Shaping an antibody Fv to a YlmC/YmxH family sporulation protein

The site on this bacterial YlmC/YmxH family sporulation protein poses a problem of mixed chemistry. Aliphatic side chains on its strands lie among acidic and basic groups, and its loops expose both aromatic rings and glycine backbone. A binder must cover the nonpolar surface while giving partners to the charges it buries.

Target sequence: MGCSINELKSKEVINVSDGKRLGFVKDIEVDTDDARLLAITVPGEGGIFARGRDIKIPWACIEHIGDDLIIVNMKNLTPRN

Starting Fv: VH: QVQLQQSGPELVKPGASVKMSCKASGYDFTYSFIGWVKQRTGQGLEWIGEIFPYNGYTYYNEKFKDKATLTADKSSNTAYMQLSSLTSEDSAVYFCAREEVLERFRTFYWGQGTTVTVSS VL: DIELTQSPASLSASVGETVTITCRASGNIGGYLAWYQQKQGKSPQLLVYKANNLADGVPSRFSGSGSGTQYSLKINSLQPEDFGSYYCQHSLYSNEYTFGGGTKLEIK

Here is the predicted structure of the unmutated complex.
Amino acid sequence: MGCSINELKSKEVINVSDGKRLGFVKDIEVDTDDARLLAITVPGEGGIFARGRDIKIPWACIEHIGDDLIIVNMKNLTPRN
Amino acid sequence: QVQLQQSGPELVKPGASVKMSCKASGYDFTYSFIGWVKQRTGQGLEWIGEIFPYNGYTYYNEKFKDKATLTADKSSNTAYMQLSSLTSEDSAVYFCAREEVLERFRTFYWGQGTTVTVSS
Amino acid sequence: DIELTQSPASLSASVGETVTITCRASGNIGGYLAWYQQKQGKSPQLLVYKANNLADGVPSRFSGSGSGTQYSLKINSLQPEDFGSYYCQHSLYSNEYTFGGGTKLEIK
């Protein structure tokens, strides 16, 4: 069950804990030793018009990768510091 | 072959409540939003709100937060909308729609609509 | 909140004519606008997404254009099946969805 980078970038990320739409996958981080996905990057609340900082979502936070949506659980994604 | 089959027409009295259904097939119901839209005869489209079946999360247009209640049953792939305290202003066709992502843009795939007629 | 203003509200035209329907947004929506066609008694159907992309199966006589706050749907060489209502729609990465007031296209 594989997914191309272009397919991932076409999916909208939804935070299941609050229902917020975090935008579309912007970038991915991989472990080059094992070819494993470490994280995805999204623009966050505000979508395509936001120039704020990107949000890195670790692989462990991803609950489901569907046809249209990527479901994440970001209980601790609330900004710190 | 996405399909959204909505329940049949309703004739109801003022002050009553009505609950309509939207049965989905041909896609992953649990992980897609279902939105609801109102259209009065000869008038435009008004967005009511949405539900995410995975966890039951709902978001309502302010105008409808005291009028509409959205629920979903994952085991039957069915979304529901209940309208309360009906008045003639509530007579309309109500559409459910699957919210789709097409090339990074959200669009609607629509059901056939449920006609509600509030008559004294 | 973004508001969408469509014009005209109604339009009469003959088969074979070319018509243009406009949709103005109250703020910059970056091309994130769709057009739907609704024939009488039917549900809306997607025509155009992201301002200028035709949905699958939509005849090439339809075209969308625009940017920023101004958008148009053009229908070349009207056919009998094109009469009905047309709605623009905007959505962002928020929970809010907005529709224009609609344009009713009638046969002259």

All structures and effects on binding described here come from computation rather than experiment. Numbering is sequential along each chain; binder residues are marked VH or VL, and unmarked residues belong to the target. Each variant is built on the running best, initially the starting Fv, and compared with it.

1. VH R104G is predicted to leave binding about unchanged. The arginine, in CDR-H3, hydrogen-bonds to the backbone of Lys9 and lies against Phe24, whereas glycine only grazes Ser10 and Phe24. New contacts elsewhere, VH Tyr31 with Ile71 and VL Asn28 with Phe49, may offset the loss, or the arginine may contribute little. The starting Fv remains the running best.

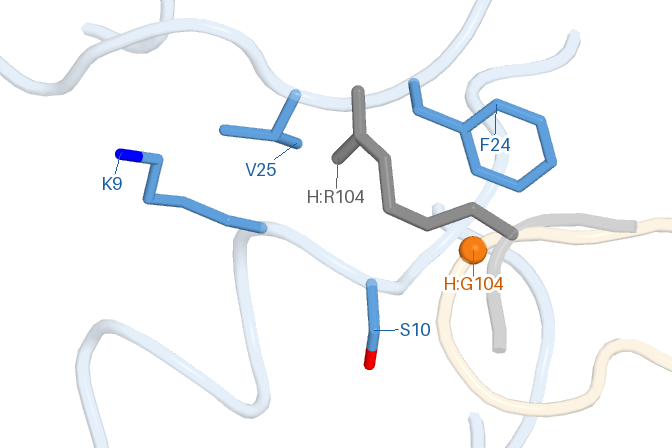
VH R104G near Lys9, Ser10 and Phe24, with the old side chain in gray, the new residue in orange and target residues in blue. Here and below, any dashes link polar atoms that lie close in one sampled model; a bond that most other predictions lack is treated as absent in the text.

2. VH F52L, in CDR-H2, is predicted to boost binding and becomes the running best. Phenylalanine rests on Leu69 and Ile71; leucine makes only glancing contact with these and Val16, and VH Asn55 loses its hydrogen bond to the Val16 backbone. The contacts do not explain the gain, although a flexible aliphatic side chain may fit this patch more easily than a rigid ring.

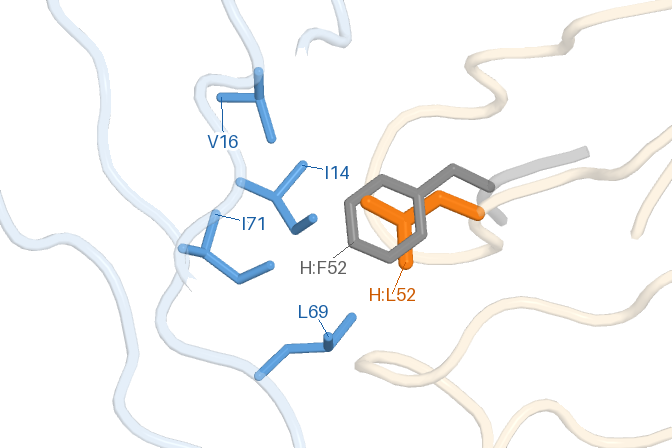
VH F52L beside Ile14, Val16, Leu69 and Ile71.

3. Together, VH F33L, V101T and T107V and VL Y93N have little predicted effect. VH Leu33 keeps Leu69 but gives up Ile14 and Arg21. VH Thr101 preserves the valine's contacts with Phe24 and Asp68, and VH position 107 stays clear of the target. VL Asn93 exchanges the tyrosine's contacts with Gly23, Gly46, Gly47 and Ile48 for one with Phe49. Gains elsewhere, including a hydrogen bond from VH Asp28 to His64, may balance the losses. None of the mutations is retained.

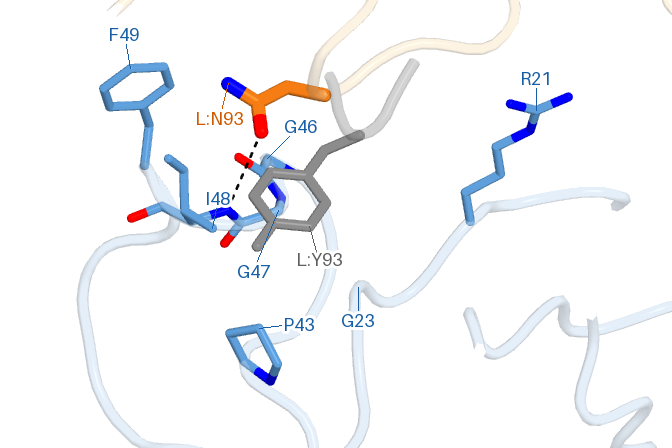
VL Y93N with Gly23, Gly46, Gly47, Ile48 and Phe49.

4. VH F33Y, L52V and Y54K with VL L92Y are predicted to diminish binding sharply and are discarded. No reliable pose emerges, so the new contacts are unknown. Previously, the three VH residues lay along the patch containing Ile14, Leu69 and Ile71, with VH Tyr54 hydrogen-bonded to Glu63, while VL Leu92 met Ile48 and Phe49. Adding a hydroxyl and a charge near nonpolar surface could be costly, but no single mutation can be blamed.

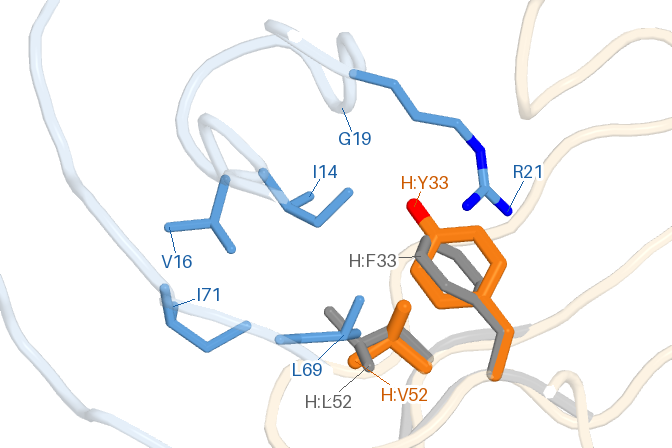
VH F33Y and L52V, laid onto the earlier design's pose, near Ile14, Arg21, Leu69 and Ile71.

5. With VH R104Q, predicted binding holds steady. Glutamine reproduces both the hydrogen bond to the Lys9 backbone and the packing against Phe24, suggesting that neither requires a positive charge. VL Tyr93 loses touch with Gly47, and the running best stands.

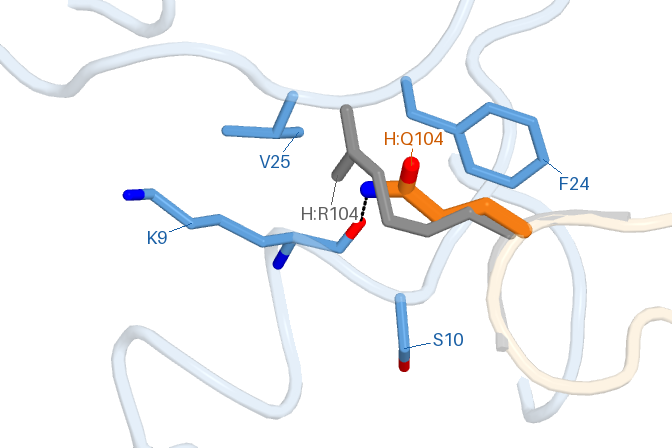
VH R104Q near Lys9, Ser10 and Phe24.

6. The combination of VH Y31M, Y57N, R98G and R104H is predicted to diminish binding severely, and it yields no dependable pose. The original residues supplied, respectively, packing on His64, packing on Asp18 and Gly19, a salt bridge to Asp68, and the contacts with Lys9 and Phe24. Losing the salt bridge is a plausible cause, though its effect is not isolated. The set is dropped.

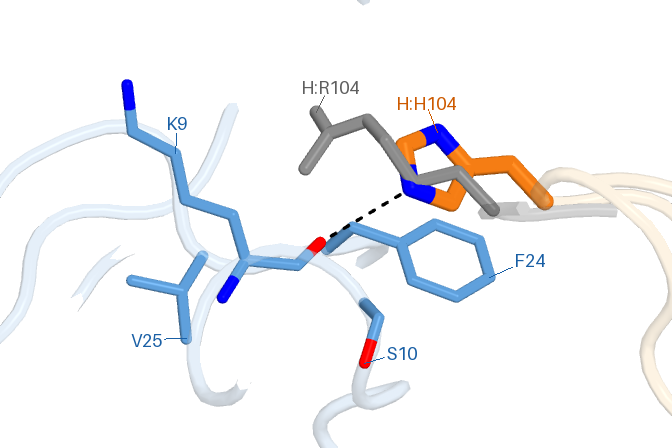
VH R104H with Lys9, Ser10, Phe24 and Val25.

7. VL S94T makes no appreciable difference to predicted binding and is not kept. Serine and threonine alike merely brush Arg21 from CDR-L3, so the added methyl group apparently finds little to cover.

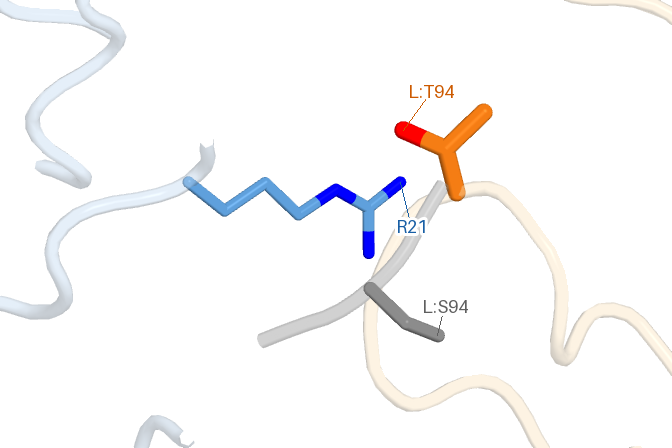
VL S94T beside Arg21.

8. VH Y54E is predicted to diminish binding. Tyrosine hydrogen-bonds to Glu63 and packs against Ile71; glutamate does neither and only skims Val16. VL Asn95 also loses a hydrogen bond to the Gly19 backbone. A carboxylate probably suits this position poorly, since it cannot donate a hydrogen bond to Glu63, may repel it, and offers less nonpolar surface. The tyrosine stays.

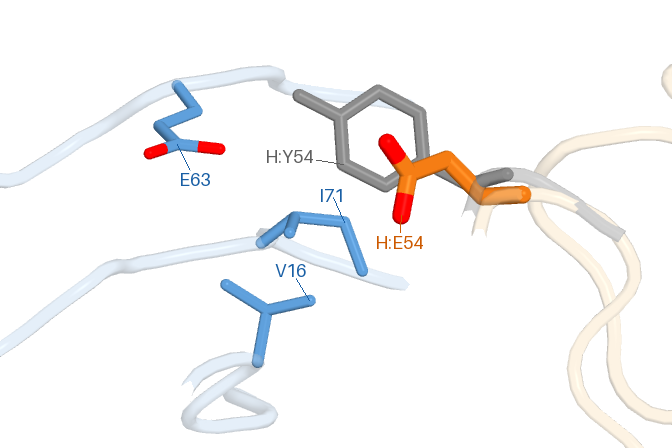
VH Y54E with Val16, Glu63 and Ile71.

9. VL L92Y on its own leaves predicted binding much as it was and is set aside. Leucine packs against Ile48 and Phe49, while tyrosine makes only slight contact with Phe24. The contacts do not show why this loss is tolerated, but the result suggests that this mutation alone does not account for variant 4.

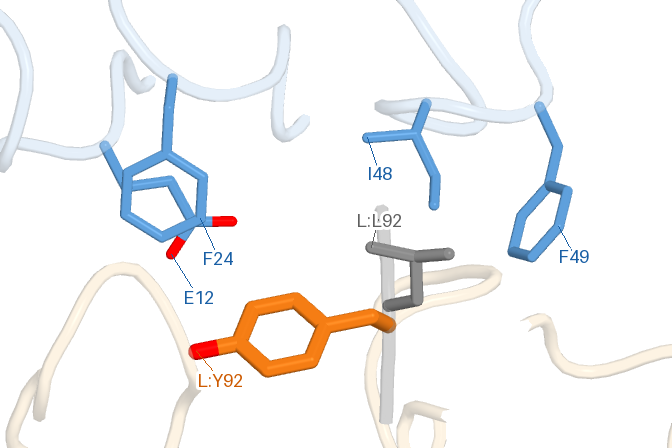
VL L92Y with Phe24, Ile48 and Phe49.

10. VH F33L and V101I, joined by VL L92Y and Y93G, are predicted to boost binding, and all four enter the running best. VH Leu33 again keeps only Leu69, while VH Ile101 retains the packing on Phe24 and Asp68 and the backbone hydrogen bond to Asp68. VH Leu52 settles against Ile71. In CDR-L3, VL Tyr92 now covers Phe24, Gly47, Ile48 and Phe49 and hydrogen-bonds to the Ile48 backbone, and VL Gly93 replaces the old ring's packing with a backbone-to-backbone hydrogen bond to Gly46. Comparison with variant 9 suggests that removing one tyrosine makes room for its neighbour, although the gain can be assigned only to the group.

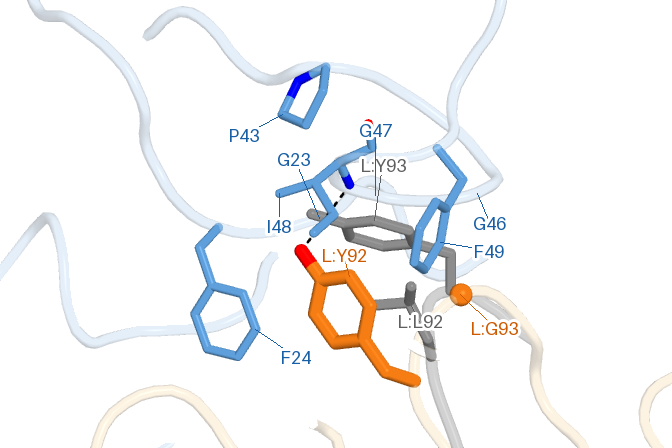
VL L92Y and Y93G with Phe24, Gly46, Gly47, Ile48 and Phe49.

11. VH E100L with VL N28D, Y92F and S94R is predicted to bind about as well as the running best, which is retained. VL Phe92 keeps only Phe49 of the tyrosine's partners, and VL Gly93 loses its bond to Gly46. VH position 100 and VL position 94 remain marginal to Asp68 and Arg21, respectively, and VL Asp28 loses a faint contact with Phe49. VH Asp28 approaches the like-charged Asp67, while VL Asn95 gains a hydrogen bond to Arg21. That bond may compensate, or the lost loop contacts may be dispensable.

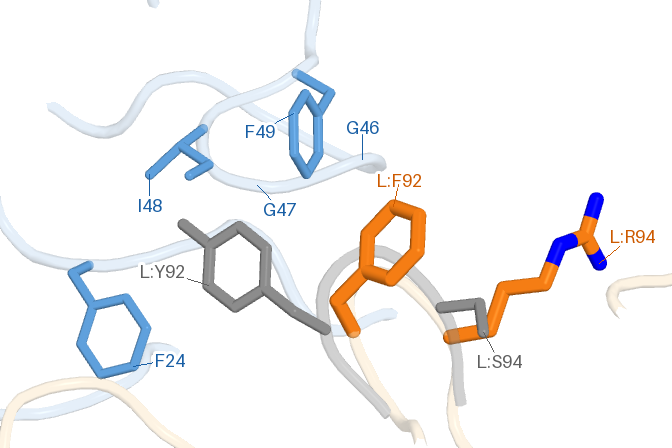
VL Y92F and S94R, with Phe24, Gly46, Ile48 and Phe49 drawn.

12. VH L52K, I101Y, R104W and R106H are together predicted to diminish binding greatly and are rejected. With no credible pose, any explanation rests on the earlier structure. Lysine puts a charge where leucine met Ile71, two large rings replace residues that shared Phe24, and histidine replaces an arginine that lay against Arg21 and formed a salt bridge with Glu12. Charge burial, crowding and the loss of an ion pair could each contribute.

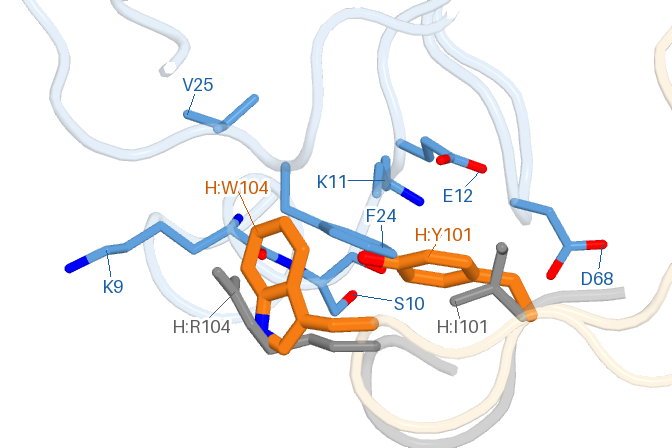
VH I101Y and R104W, laid onto the earlier design's pose, near Lys9, Glu12, Phe24 and Asp68.

13. VH Y57V is predicted to boost binding and is carried forward. In the running best the tyrosine packs only on Gly19, whereas valine meets Val16, Asp18 and Gly19. VH Leu33 also gains Ile14, and VH Tyr54 packs against Glu63. A compact, branched side chain may let CDR-H2 sit more snugly on this surface.

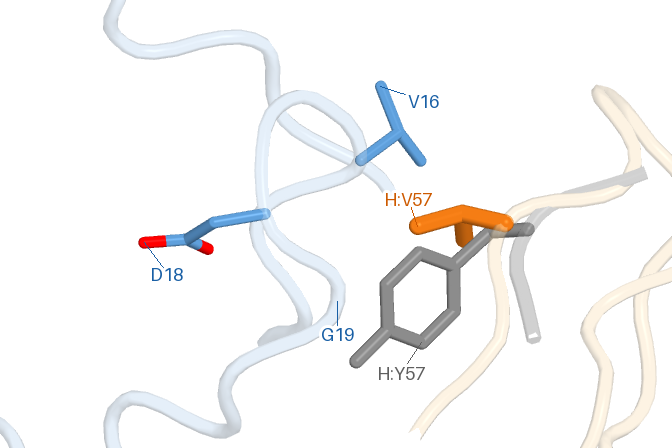
VH Y57V beside Val16, Asp18 and Gly19.

14. For VL G30Y, in CDR-L1, predicted binding is essentially unaltered. The ring packs against Phe49, which glycine hardly reaches, but VL Tyr92 loses Phe24, so one aromatic contact may simply be traded for another. VH Glu99 also moves away from the like-charged Glu12. The glycine is kept.

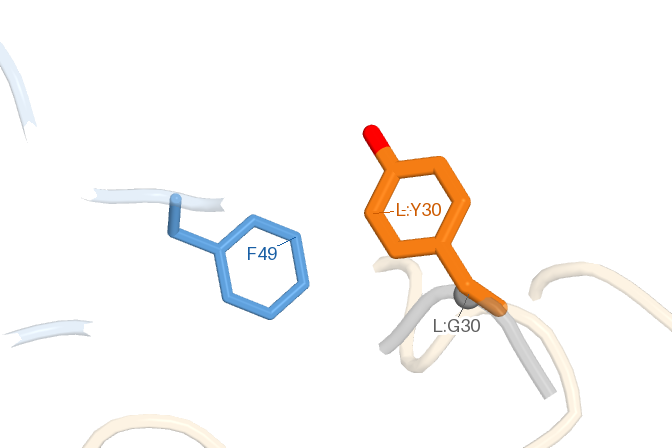
VL G30Y beside Phe49.

15. VH E100A is likewise neutral for predicted binding and is not adopted. Both side chains lie at the fringe of Asp68. Removing the carboxylate brings no evident benefit, even though VH Glu99 is no longer close to Glu12, suggesting that these repulsions are minor.

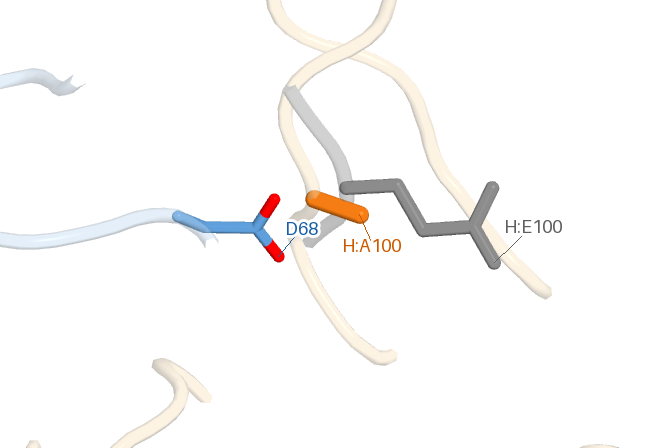
VH E100A beside Asp68.

16. VH R104G, applied to the current running best, again has little predicted effect. The Lys9 hydrogen bond disappears, and only light contact with Ser10 and Phe24 remains. This time no new contacts arise elsewhere, which supports the inference that the arginine contributes little. The running best is unchanged.

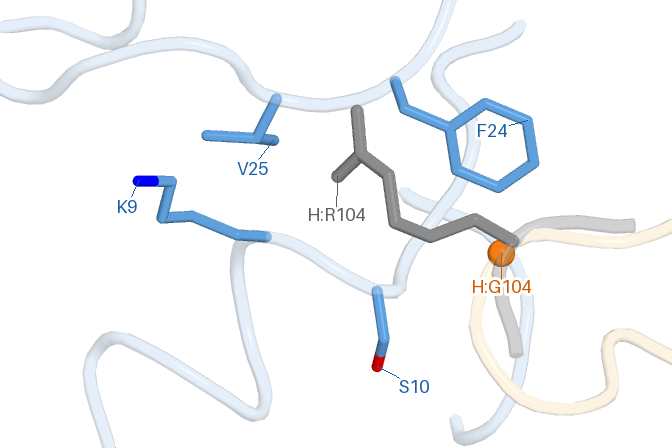
VH R104G with Lys9, Ser10, Phe24 and Val25.

The best design overall is variant 13, which carries VH F33L, F52L, Y57V and V101I and VL L92Y and Y93G. It is predicted to bind far better than the starting Fv, and its modelled interface is of moderate confidence.

Final Fv: VH: QVQLQQSGPELVKPGASVKMSCKASGYDFTYSLIGWVKQRTGQGLEWIGEILPYNGVTYYNEKFKDKATLTADKSSNTAYMQLSSLTSEDSAVYFCAREEILERFRTFYWGQGTTVTVSS VL: DIELTQSPASLSASVGETVTITCRASGNIGGYLAWYQQKQGKSPQLLVYKANNLADGVPSRFSGSGSGTQYSLKINSLQPEDFGSYYCQHSYGSNEYTFGGGTKLEIK

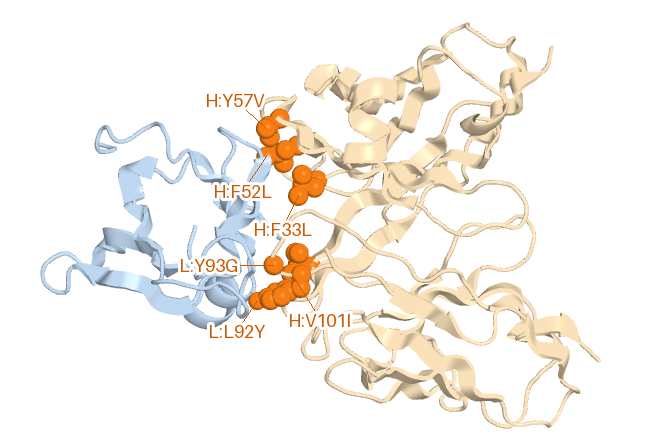
The final complex, with the target in pale blue, the binder in pale orange and the side chains that differ from the start as orange spheres.

The predictions favor modest aliphatic side chains over the patch formed by Ile14, Val16, Leu69 and Ile71. Leucine at VH 52 and valine at VH 57 each outperform a ring, and leucine is accommodated at VH 33. At VH 54 they favor tyrosine, which both covers Ile71 and hydrogen-bonds to Glu63. Near Phe24 and the Gly46–Phe49 loop, the preferred combination is VH Ile101, VL Tyr92 and VL Gly93, although their separate contributions are unresolved.

The final model also pairs the target's charges: VH Glu50 and VH Glu99 with Arg21, VH Arg98 with Asp68, and VH Arg106 with Glu12. None of these is tested alone, but preserving them is prudent. VH 100, VH 104, VL 30 and VL 94 tolerate the single substitutions tried, without gain. The clearest thing to avoid is an acidic residue at VH 54. More tentatively, since the evidence comes from combined mutations, the predictions argue against lysine on the aliphatic patch, paired bulky rings at VH 101 and VH 104, and the removal of salt-bridging arginines.